Substitutions in an antibody Fv against an LSM domain protein from Eubacteriales

Target sequence: MVNIWDFANSSIVKLRTIEGNEYKGKVVCVDDAEEDEEVTEDSITIDVKGKYIGFNQSEIEIIEEVK

Starting heavy and light chains, each numbered sequentially: VH: QVQLPESGPRLVKPSETLSLTCSVSGESVSKRNVRWTWIRQHPGKGLEWIGNIFNGRVTDYSPSLKTRLTISIDTSKNQFYLRLNSATAADTAVYYCARERGYYTGPFILVFELDVWGQGTTVTVSS VL: DIVMTQSPLSLPVTPGEPASISCRSSQSLVDFNDNNDLDWYLQKPGQSPQLLIYLASTRYSGVPDRFSGSGSGTYFTLKISRVEAEDVGVYYCMQNLQVRLTFGQGTKVEIK

In silico complex, binder last:
Amino acid sequence: MVNIWDFANSSIVKLRTIEGNEYKGKVVCVDDAEEDEEVTEDSITIDVKGKYIGFNQSEIEIIEEVK
Amino acid sequence: QVQLPESGPRLVKPSETLSLTCSVSGESVSKRNVRWTWIRQHPGKGLEWIGNIFNGRVTDYSPSLKTRLTISIDTSKNQFYLRLNSATAADTAVYYCARERGYYTGPFILVFELDVWGQGTTVTVSS
Amino acid sequence: DIVMTQSPLSLPVTPGEPASISCRSSQSLVDFNDNNDLDWYLQKPGQSPQLLIYLASTRYSGVPDRFSGSGSGTYFTLKISRVEAEDVGVYYCMQNLQVRLTFGQGTKVEIK
């Protein structure tokens, strides 16, 4: 199990979801769960060619820093 | 229910700082997956995106303004702000604050919609 | 930047007539989930813009069904099946594929 907080200070990451989709982008932020809202997990947001994509911790199979 | 009144000086002298406040009611400025957004409209012209603050801390600015632009938030007052340094006549416009609310439309992808707008405030930059 | 180009820029109508506005983007607005990230807004005289259509074709809550959106990729259309007097104003398309939002020039719809 990966911990997305290990990537909070990374510049660029490669990410594969548990559904097999792959993304590469700049880390925008990592956020805590918001328990009284629809978001119940910590999440990481990345910028892929100008579009922000957010991933909950449980949705990520593989994430790695790109040098 | 969510309301976004803008406030600030209506007249700004050239070279001074244009400063506006958006007071948010009905929702926290710290709400996750929201971009708190500034948009302006020059006289007789269309809409121009200025920038936003995402999840209370990540800013994105229009490239043409970014060297002069600061967007910030005050969670204790539930407000967000626009500061545009070194104002010129070209900055004369109606300024809107707006909520860009994120929705998941499939796995992991947020789509953001400008679904709530302030009433707009006119700022004139003139000597 | 993604450039949005609207046509026509001025559209005089008679109430009860249909109206059609087109919007072209300088690049595809299809996102990674195959959605078209294209919105339509109406700015009525003296008012703030209001959201009409999002994801190219989905009506926002409370928007009458005489408004419809269609299109994909780089070309999109907003249609009003029968224009009413309250529909006058300036219509804008907007792309939200990217964080940096860009709007079309606007189409002024007015009663002739």

All structures here are computed, and every verdict on binding comes from a predicted interface rather than a measurement.

1. Our calculations indicate that heavy N33->F/heavy L110->M/light N33->R favors complex formation. In CDR-H1, heavy N33 only grazes target V39, whereas phenylalanine rests against V39, S43 and G54. In CDR-H3, methionine replaces a marginal contact with packing on target K51 and I53 and a backbone hydrogen bond to K51. Light R33 adds a salt bridge to target E19. The bond to the target G54 backbone also passes from heavy F108 to I109. The credit is shared, and this variant becomes the current lead.

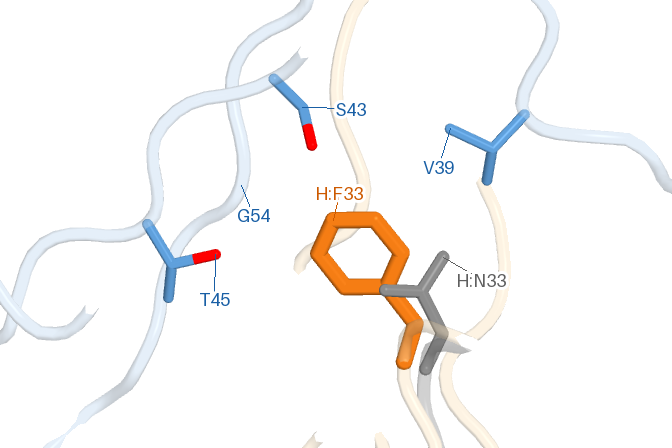
Heavy N33->F beside target V39, S43, T45 and G54, with the old side chain gray, the new one orange and target residues blue. In every panel, a dashed line is a polar contact in that particular model; a bond that most other predictions lack is treated as absent in the text.

2. When heavy S30->Q/heavy R101->Y is applied, predicted binding should persist about unchanged. Position 30 stays at the fringe of target E34. In CDR-H3, tyrosine exchanges the arginine's salt bridge to target E38 for a hydrogen bond, which may be an adequate replacement. The lead is kept.

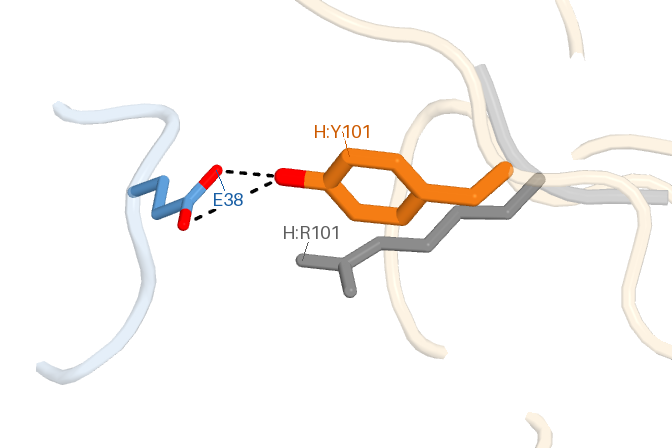
Heavy R101->Y with target E38.

3. Heavy V58->Y/heavy F112->I likely disfavors complex formation strongly, and the model finds no reliable binding arrangement. In the lead, V58 of CDR-H2 sits against target V28, while F112 only skims target Y52. Tyrosine may be too bulky for the valine's place, but the two effects cannot be separated. Neither substitution is retained.

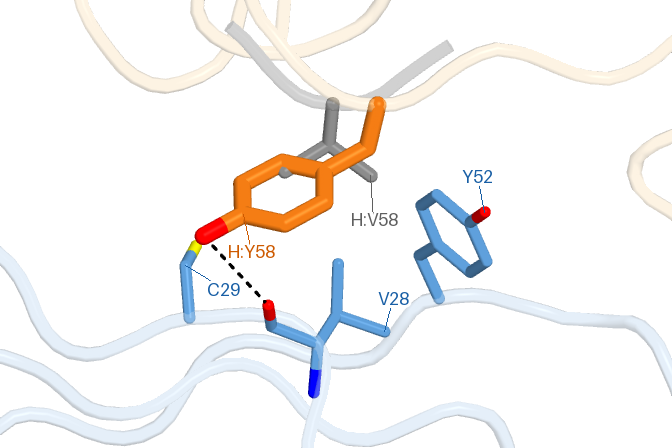
Heavy V58->Y with target V28, C29 and Y52.

4. In terms of predicted binding, heavy R32->N/heavy F108->N/light D31->Y makes the binder far inferior to the current lead. No dependable complex emerges. The variant alters an arginine paired with target D31 and D32, a ring lying on target Y23, I53 and F55, and an aspartate touching target K51. Polar asparagine seems poorly suited to that hydrophobic patch, although no single substitution can be blamed.

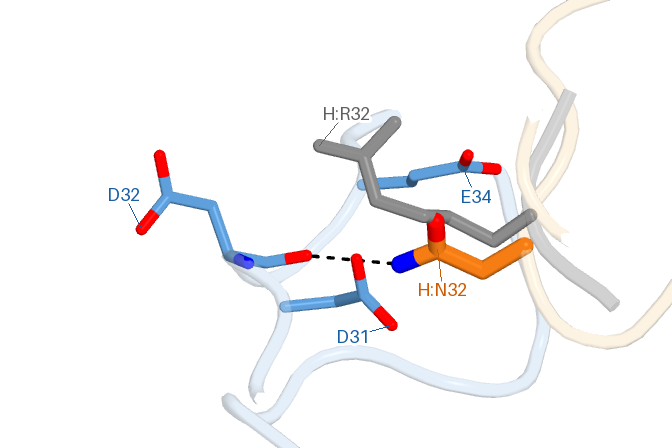
Heavy R32->N with target D31, D32 and E34.

5. Our calculations indicate that heavy K31->P/light L97->N/light V99->I strongly disfavors complex formation, leaving the binder's placement uncertain. Heavy K31 and light L97 make only glancing contacts in the lead, but light V99, in CDR-L3, bonds backbone to backbone with target G50 and leans on Y52. Proline could distort CDR-H1, or the other substitutions could shift CDR-L3. The lead stands.

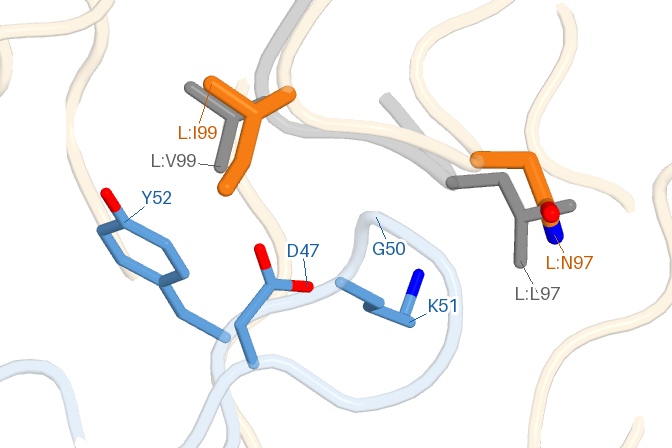
Light V99->I/light L97->N with target D47, G50, K51 and Y52.

6. When heavy F33->I is applied, the modelled interaction should weaken. Phenylalanine spans target V39, S43 and G54, while isoleucine scarcely reaches V39. Heavy R32 and I109 also lose backbone hydrogen bonds to target E34 and G54, respectively. This site appears to need the breadth of a ring as well as hydrophobicity, and F33 stays.

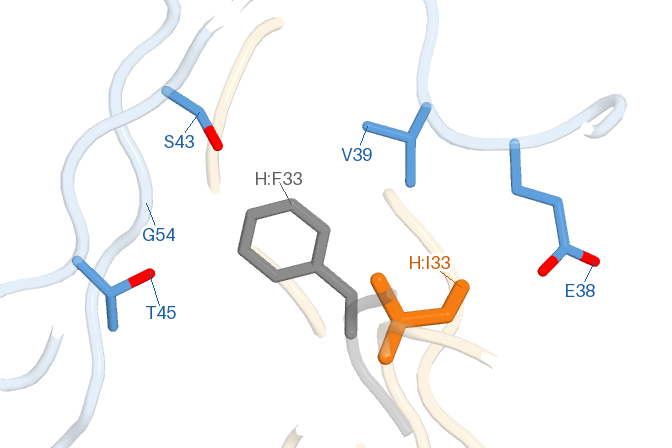
Heavy F33->I with target E38, V39, S43, T45 and G54.

7. Heavy S30->N/heavy F112->S/light F32->Y likely disfavors complex formation in the model. Heavy position 30 remains peripheral, and serine gives up F112's faint contact with target Y52. In CDR-L1, tyrosine keeps target Y23 and I53 but leaves V48. Despite new hydrogen bonds elsewhere, heavy R32 loses its salt bridges to target D31 and D32, which may account for the decline. The variant is set aside.

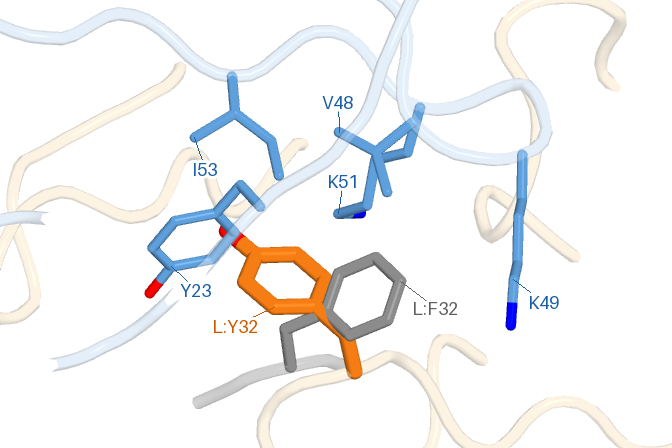
Light F32->Y with target Y23, V48, K49, K51 and I53.

8. In terms of predicted binding, heavy F108->I makes the binder superior to the current lead. Both side chains lie on target Y23, I53 and F55, and heavy R32 even loses its salt bridge to target D31, so the contacts do not explain the gain. The branched aliphatic side chain may simply fit this hydrophobic surface better. The substitution is carried forward.

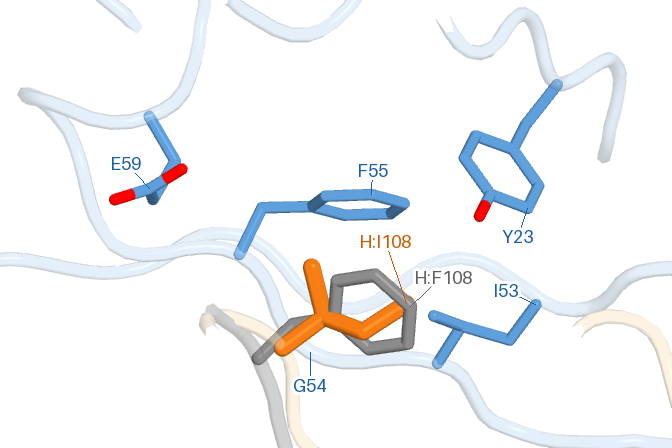
Heavy F108->I with target Y23, I53, G54, F55 and E59.

9. Our calculations indicate that heavy R32->G/heavy D60->S strongly disfavors complex formation, with no credible docked structure. Glycine removes a side chain that reaches target D31, D32, E34 and V39 and adds flexibility to CDR-H1. Serine shortens the CDR-H2 residue that hydrogen-bonds to target Y52. Either loss could matter, and both original residues remain.

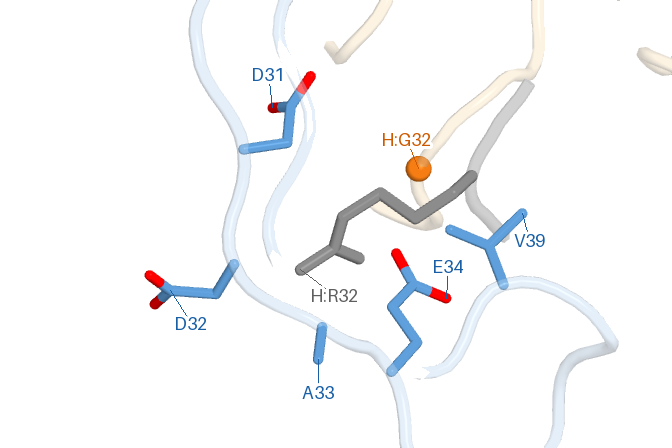
Heavy R32->G with target D31, D32, A33, E34 and V39.

10. When heavy T105->I is applied, predicted binding should stay much the same. Neither residue at this CDR-H3 position makes lasting contact with the target, so the added hydrophobic surface apparently has nothing to bury against. Threonine is kept.

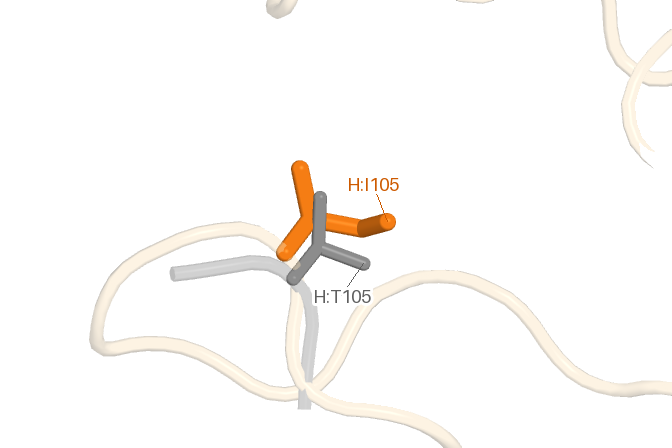
Heavy T105->I, with no target residue close enough to draw.

11. Heavy I109->V likely leaves the computed complex formation unaffected. Both residues hydrogen-bond to target G54 through the main chain, an interaction that should depend little on one methyl group. Both are also beta-branched and suit an extended backbone. The lead does not change.

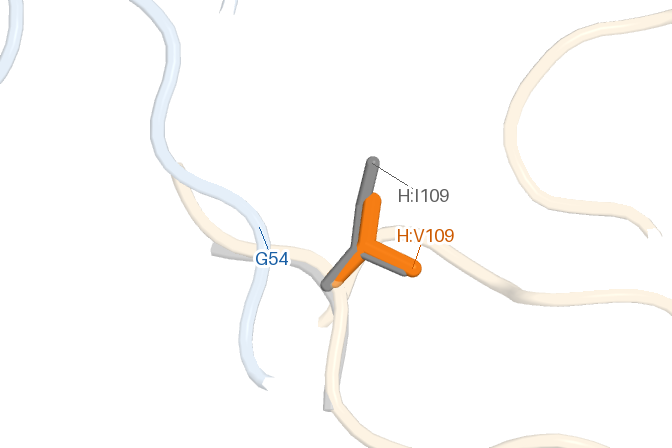
Heavy I109->V with target G54.

12. In terms of predicted binding, heavy P107->G/heavy I109->V makes the binder superior to the current lead. Proline rests on target E19 and E59 but has no amide hydrogen to donate. Glycine instead bonds backbone to backbone with target N56 and also hydrogen-bonds to E59, while V109 holds on to G54. Heavy Y104 now reaches target N56, M110 reaches Y23 and I108 shifts from I53 toward E59, though light R33 loses E19. Since valine alone is neutral, glycine probably drives the gain by letting CDR-H3 pair further along the target strand. Both substitutions enter the lead.

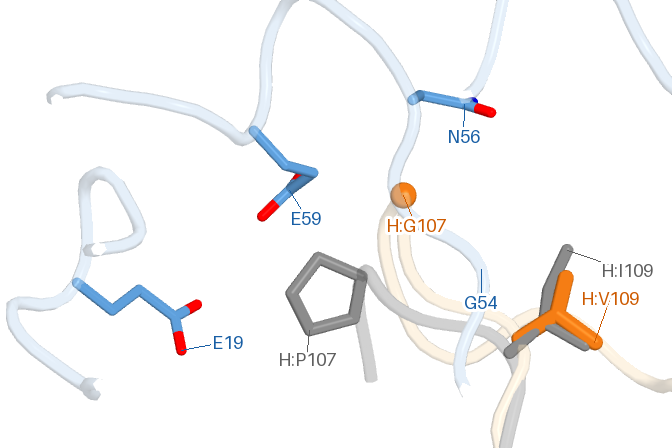
Heavy P107->G/heavy I109->V with target E19, G54, N56 and E59.

13. Our calculations indicate that heavy R32->D strongly disfavors complex formation. Arginine in the current lead forms salt bridges with target D31, D32 and E34. Aspartate forfeits these and places a negative charge next to D31, and light L97 and Q98 lose hydrogen bonds as well. Repulsion from this acidic stretch is the probable cause, and arginine stays.

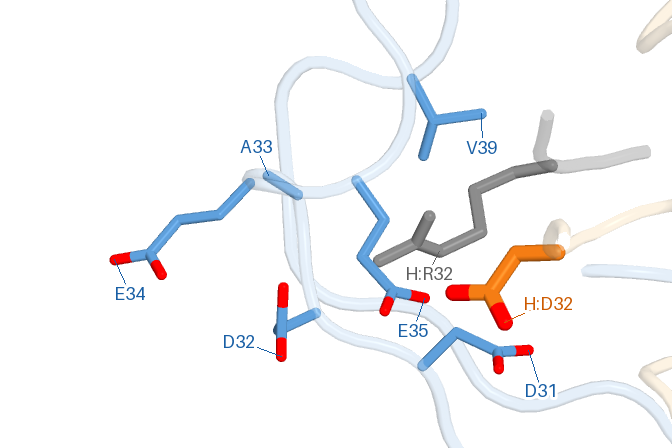
Heavy R32->D with target D31, D32, A33, E34, E35 and V39.

14. When heavy R101->G is applied, the modelled interaction should weaken sharply. The salt bridge to target E38 disappears, as do the contacts of heavy K31 with target E34, heavy F54 with C29 and heavy N55 with D31. Since tyrosine is tolerated in variant 2, the lost charge may matter less than this wider loosening. The variant is dropped.

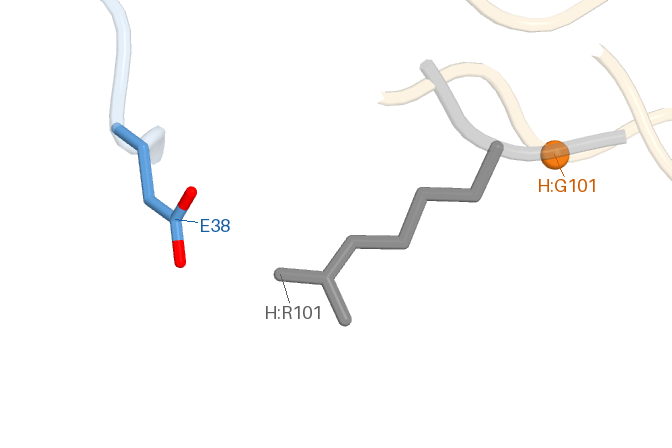
Heavy R101->G with target E38.

15. Heavy F54->Q/heavy Y104->T/light V99->M likely disfavors complex formation severely, as no trustworthy complex is predicted. In the lead, heavy F54 of CDR-H2 covers target V28, C29, T45 and Y52, heavy Y104 hydrogen-bonds to N56, and light V99 meets G50 and Y52. Putting polar glutamine on a largely hydrophobic surface is a plausible cause, but it is not tested alone. The lead stands.

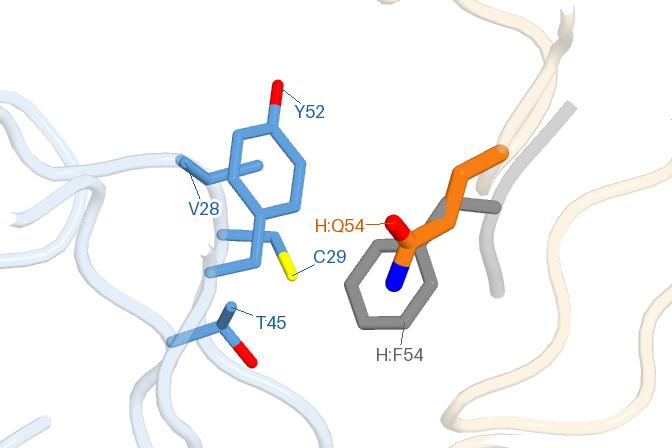
Heavy F54->Q with target V28, C29, T45 and Y52.

16. In terms of predicted binding, heavy Y104->P/heavy G107->P makes the binder far inferior to the current lead. P104 loses the tyrosine's hold on target N56, and P107 merely touches target E59, without glycine's backbone hydrogen bonds. Together the prolines probably stiffen CDR-H3 and prevent its pairing with N56. Neither is adopted.

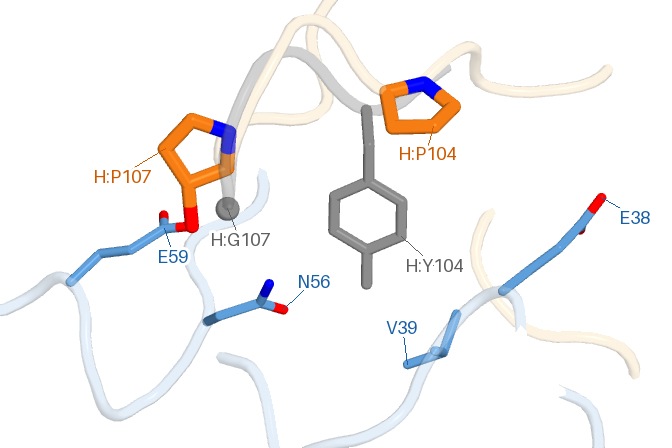
Heavy G107->P/heavy Y104->P with target E38, V39, N56 and E59.

17. Our calculations indicate that heavy R101->F strongly disfavors complex formation. Phenylalanine loses target E38 and finds no other stable partner, while heavy K31 and R32 lose bonds to target E34. The tolerated tyrosine differs by a hydroxyl, suggesting that polarity helps near this acidic loop, although that variant has other differences. Arginine is retained.

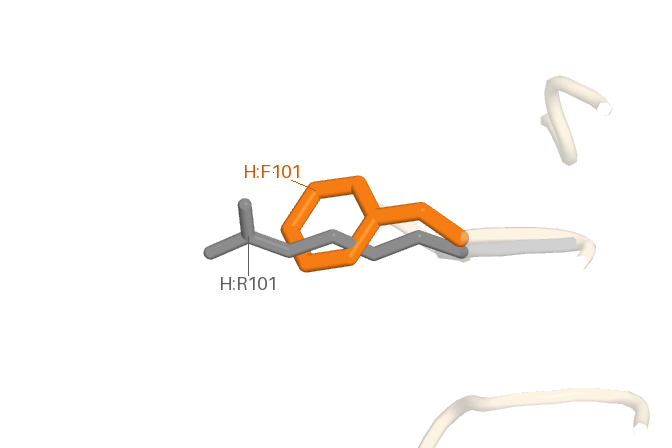
Heavy R101->F, with the old binder laid onto the new pose and no target residue close enough to draw.

18. When heavy R32->N/heavy R101->S/light F32->Y is applied, predicted binding should persist about unchanged. Heavy N32 gives up the salt bridges but still lies against target D31, E34 and V39 and hydrogen-bonds to D32 and E34. Light Y32 preserves the packing on target Y23, V48, K51 and I53. Heavy S101 loses target E38, and the contacts do not explain why this is tolerated when glycine and phenylalanine are not. Neither arginine appears indispensable in this combination, but the lead is kept.

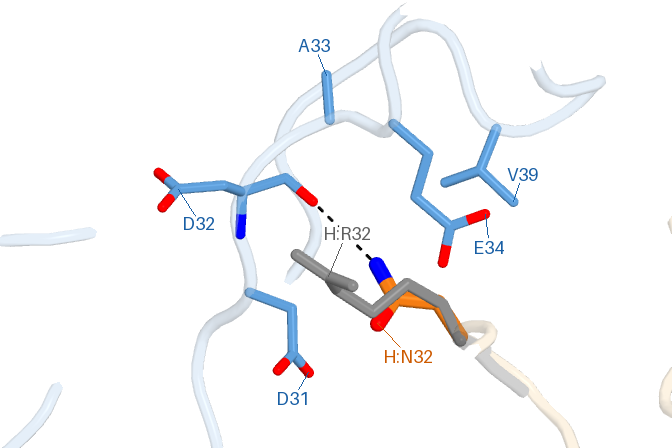
Heavy R32->N with target D31, D32, A33, E34 and V39.

The best design overall is variant 12, which is predicted to bind far better than the starting antibody and has a confidently modelled interface. It carries heavy N33->F/P107->G/F108->I/I109->V/L110->M and light N33->R.

Final sequences: VH: QVQLPESGPRLVKPSETLSLTCSVSGESVSKRFVRWTWIRQHPGKGLEWIGNIFNGRVTDYSPSLKTRLTISIDTSKNQFYLRLNSATAADTAVYYCARERGYYTGGIVMVFELDVWGQGTTVTVSS VL: DIVMTQSPLSLPVTPGEPASISCRSSQSLVDFRDNNDLDWYLQKPGQSPQLLIYLASTRYSGVPDRFSGSGSGTYFTLKISRVEAEDVGVYYCMQNLQVRLTFGQGTKVEIK

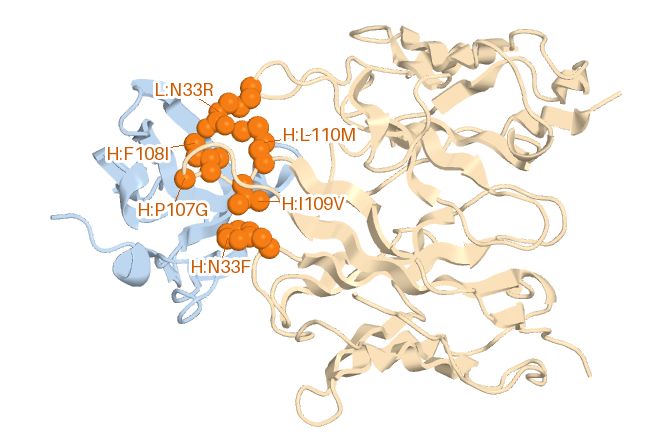
The final complex, with the target pale blue, the binder pale orange and side chains that differ from the start shown as orange spheres.

For this target, the predictions favor a CDR-H3 whose backbone pairs with the strand running from target K51 to N56. That means glycine at heavy 107, isoleucine or valine at 109, and hydrophobic neighbors, with isoleucine preferred to phenylalanine at 108 and methionine at 110 covering target Y23 and I53. Heavy 33 does better with phenylalanine than isoleucine against target S43 and G54. The best model also uses heavy F54 and V58 on target V28 and C29, an aromatic residue at light 32, heavy D60 bonded to target Y52, light D37 paired with K51, and light V99 against G50 and Y52, though none of these is tested alone.

Near the acidic target residues D31, D32, E34 and E38, the predictions favor positive or hydrogen-bonding side chains. The best design has arginine at heavy 32 and 101, with neutral polar replacements tolerated in some combinations. They argue against aspartate at heavy 32, glycine or phenylalanine at heavy 101, and prolines at heavy 104 and 107 together. Added hydrophobicity at heavy 105, which lacks a target partner, brings no predicted gain.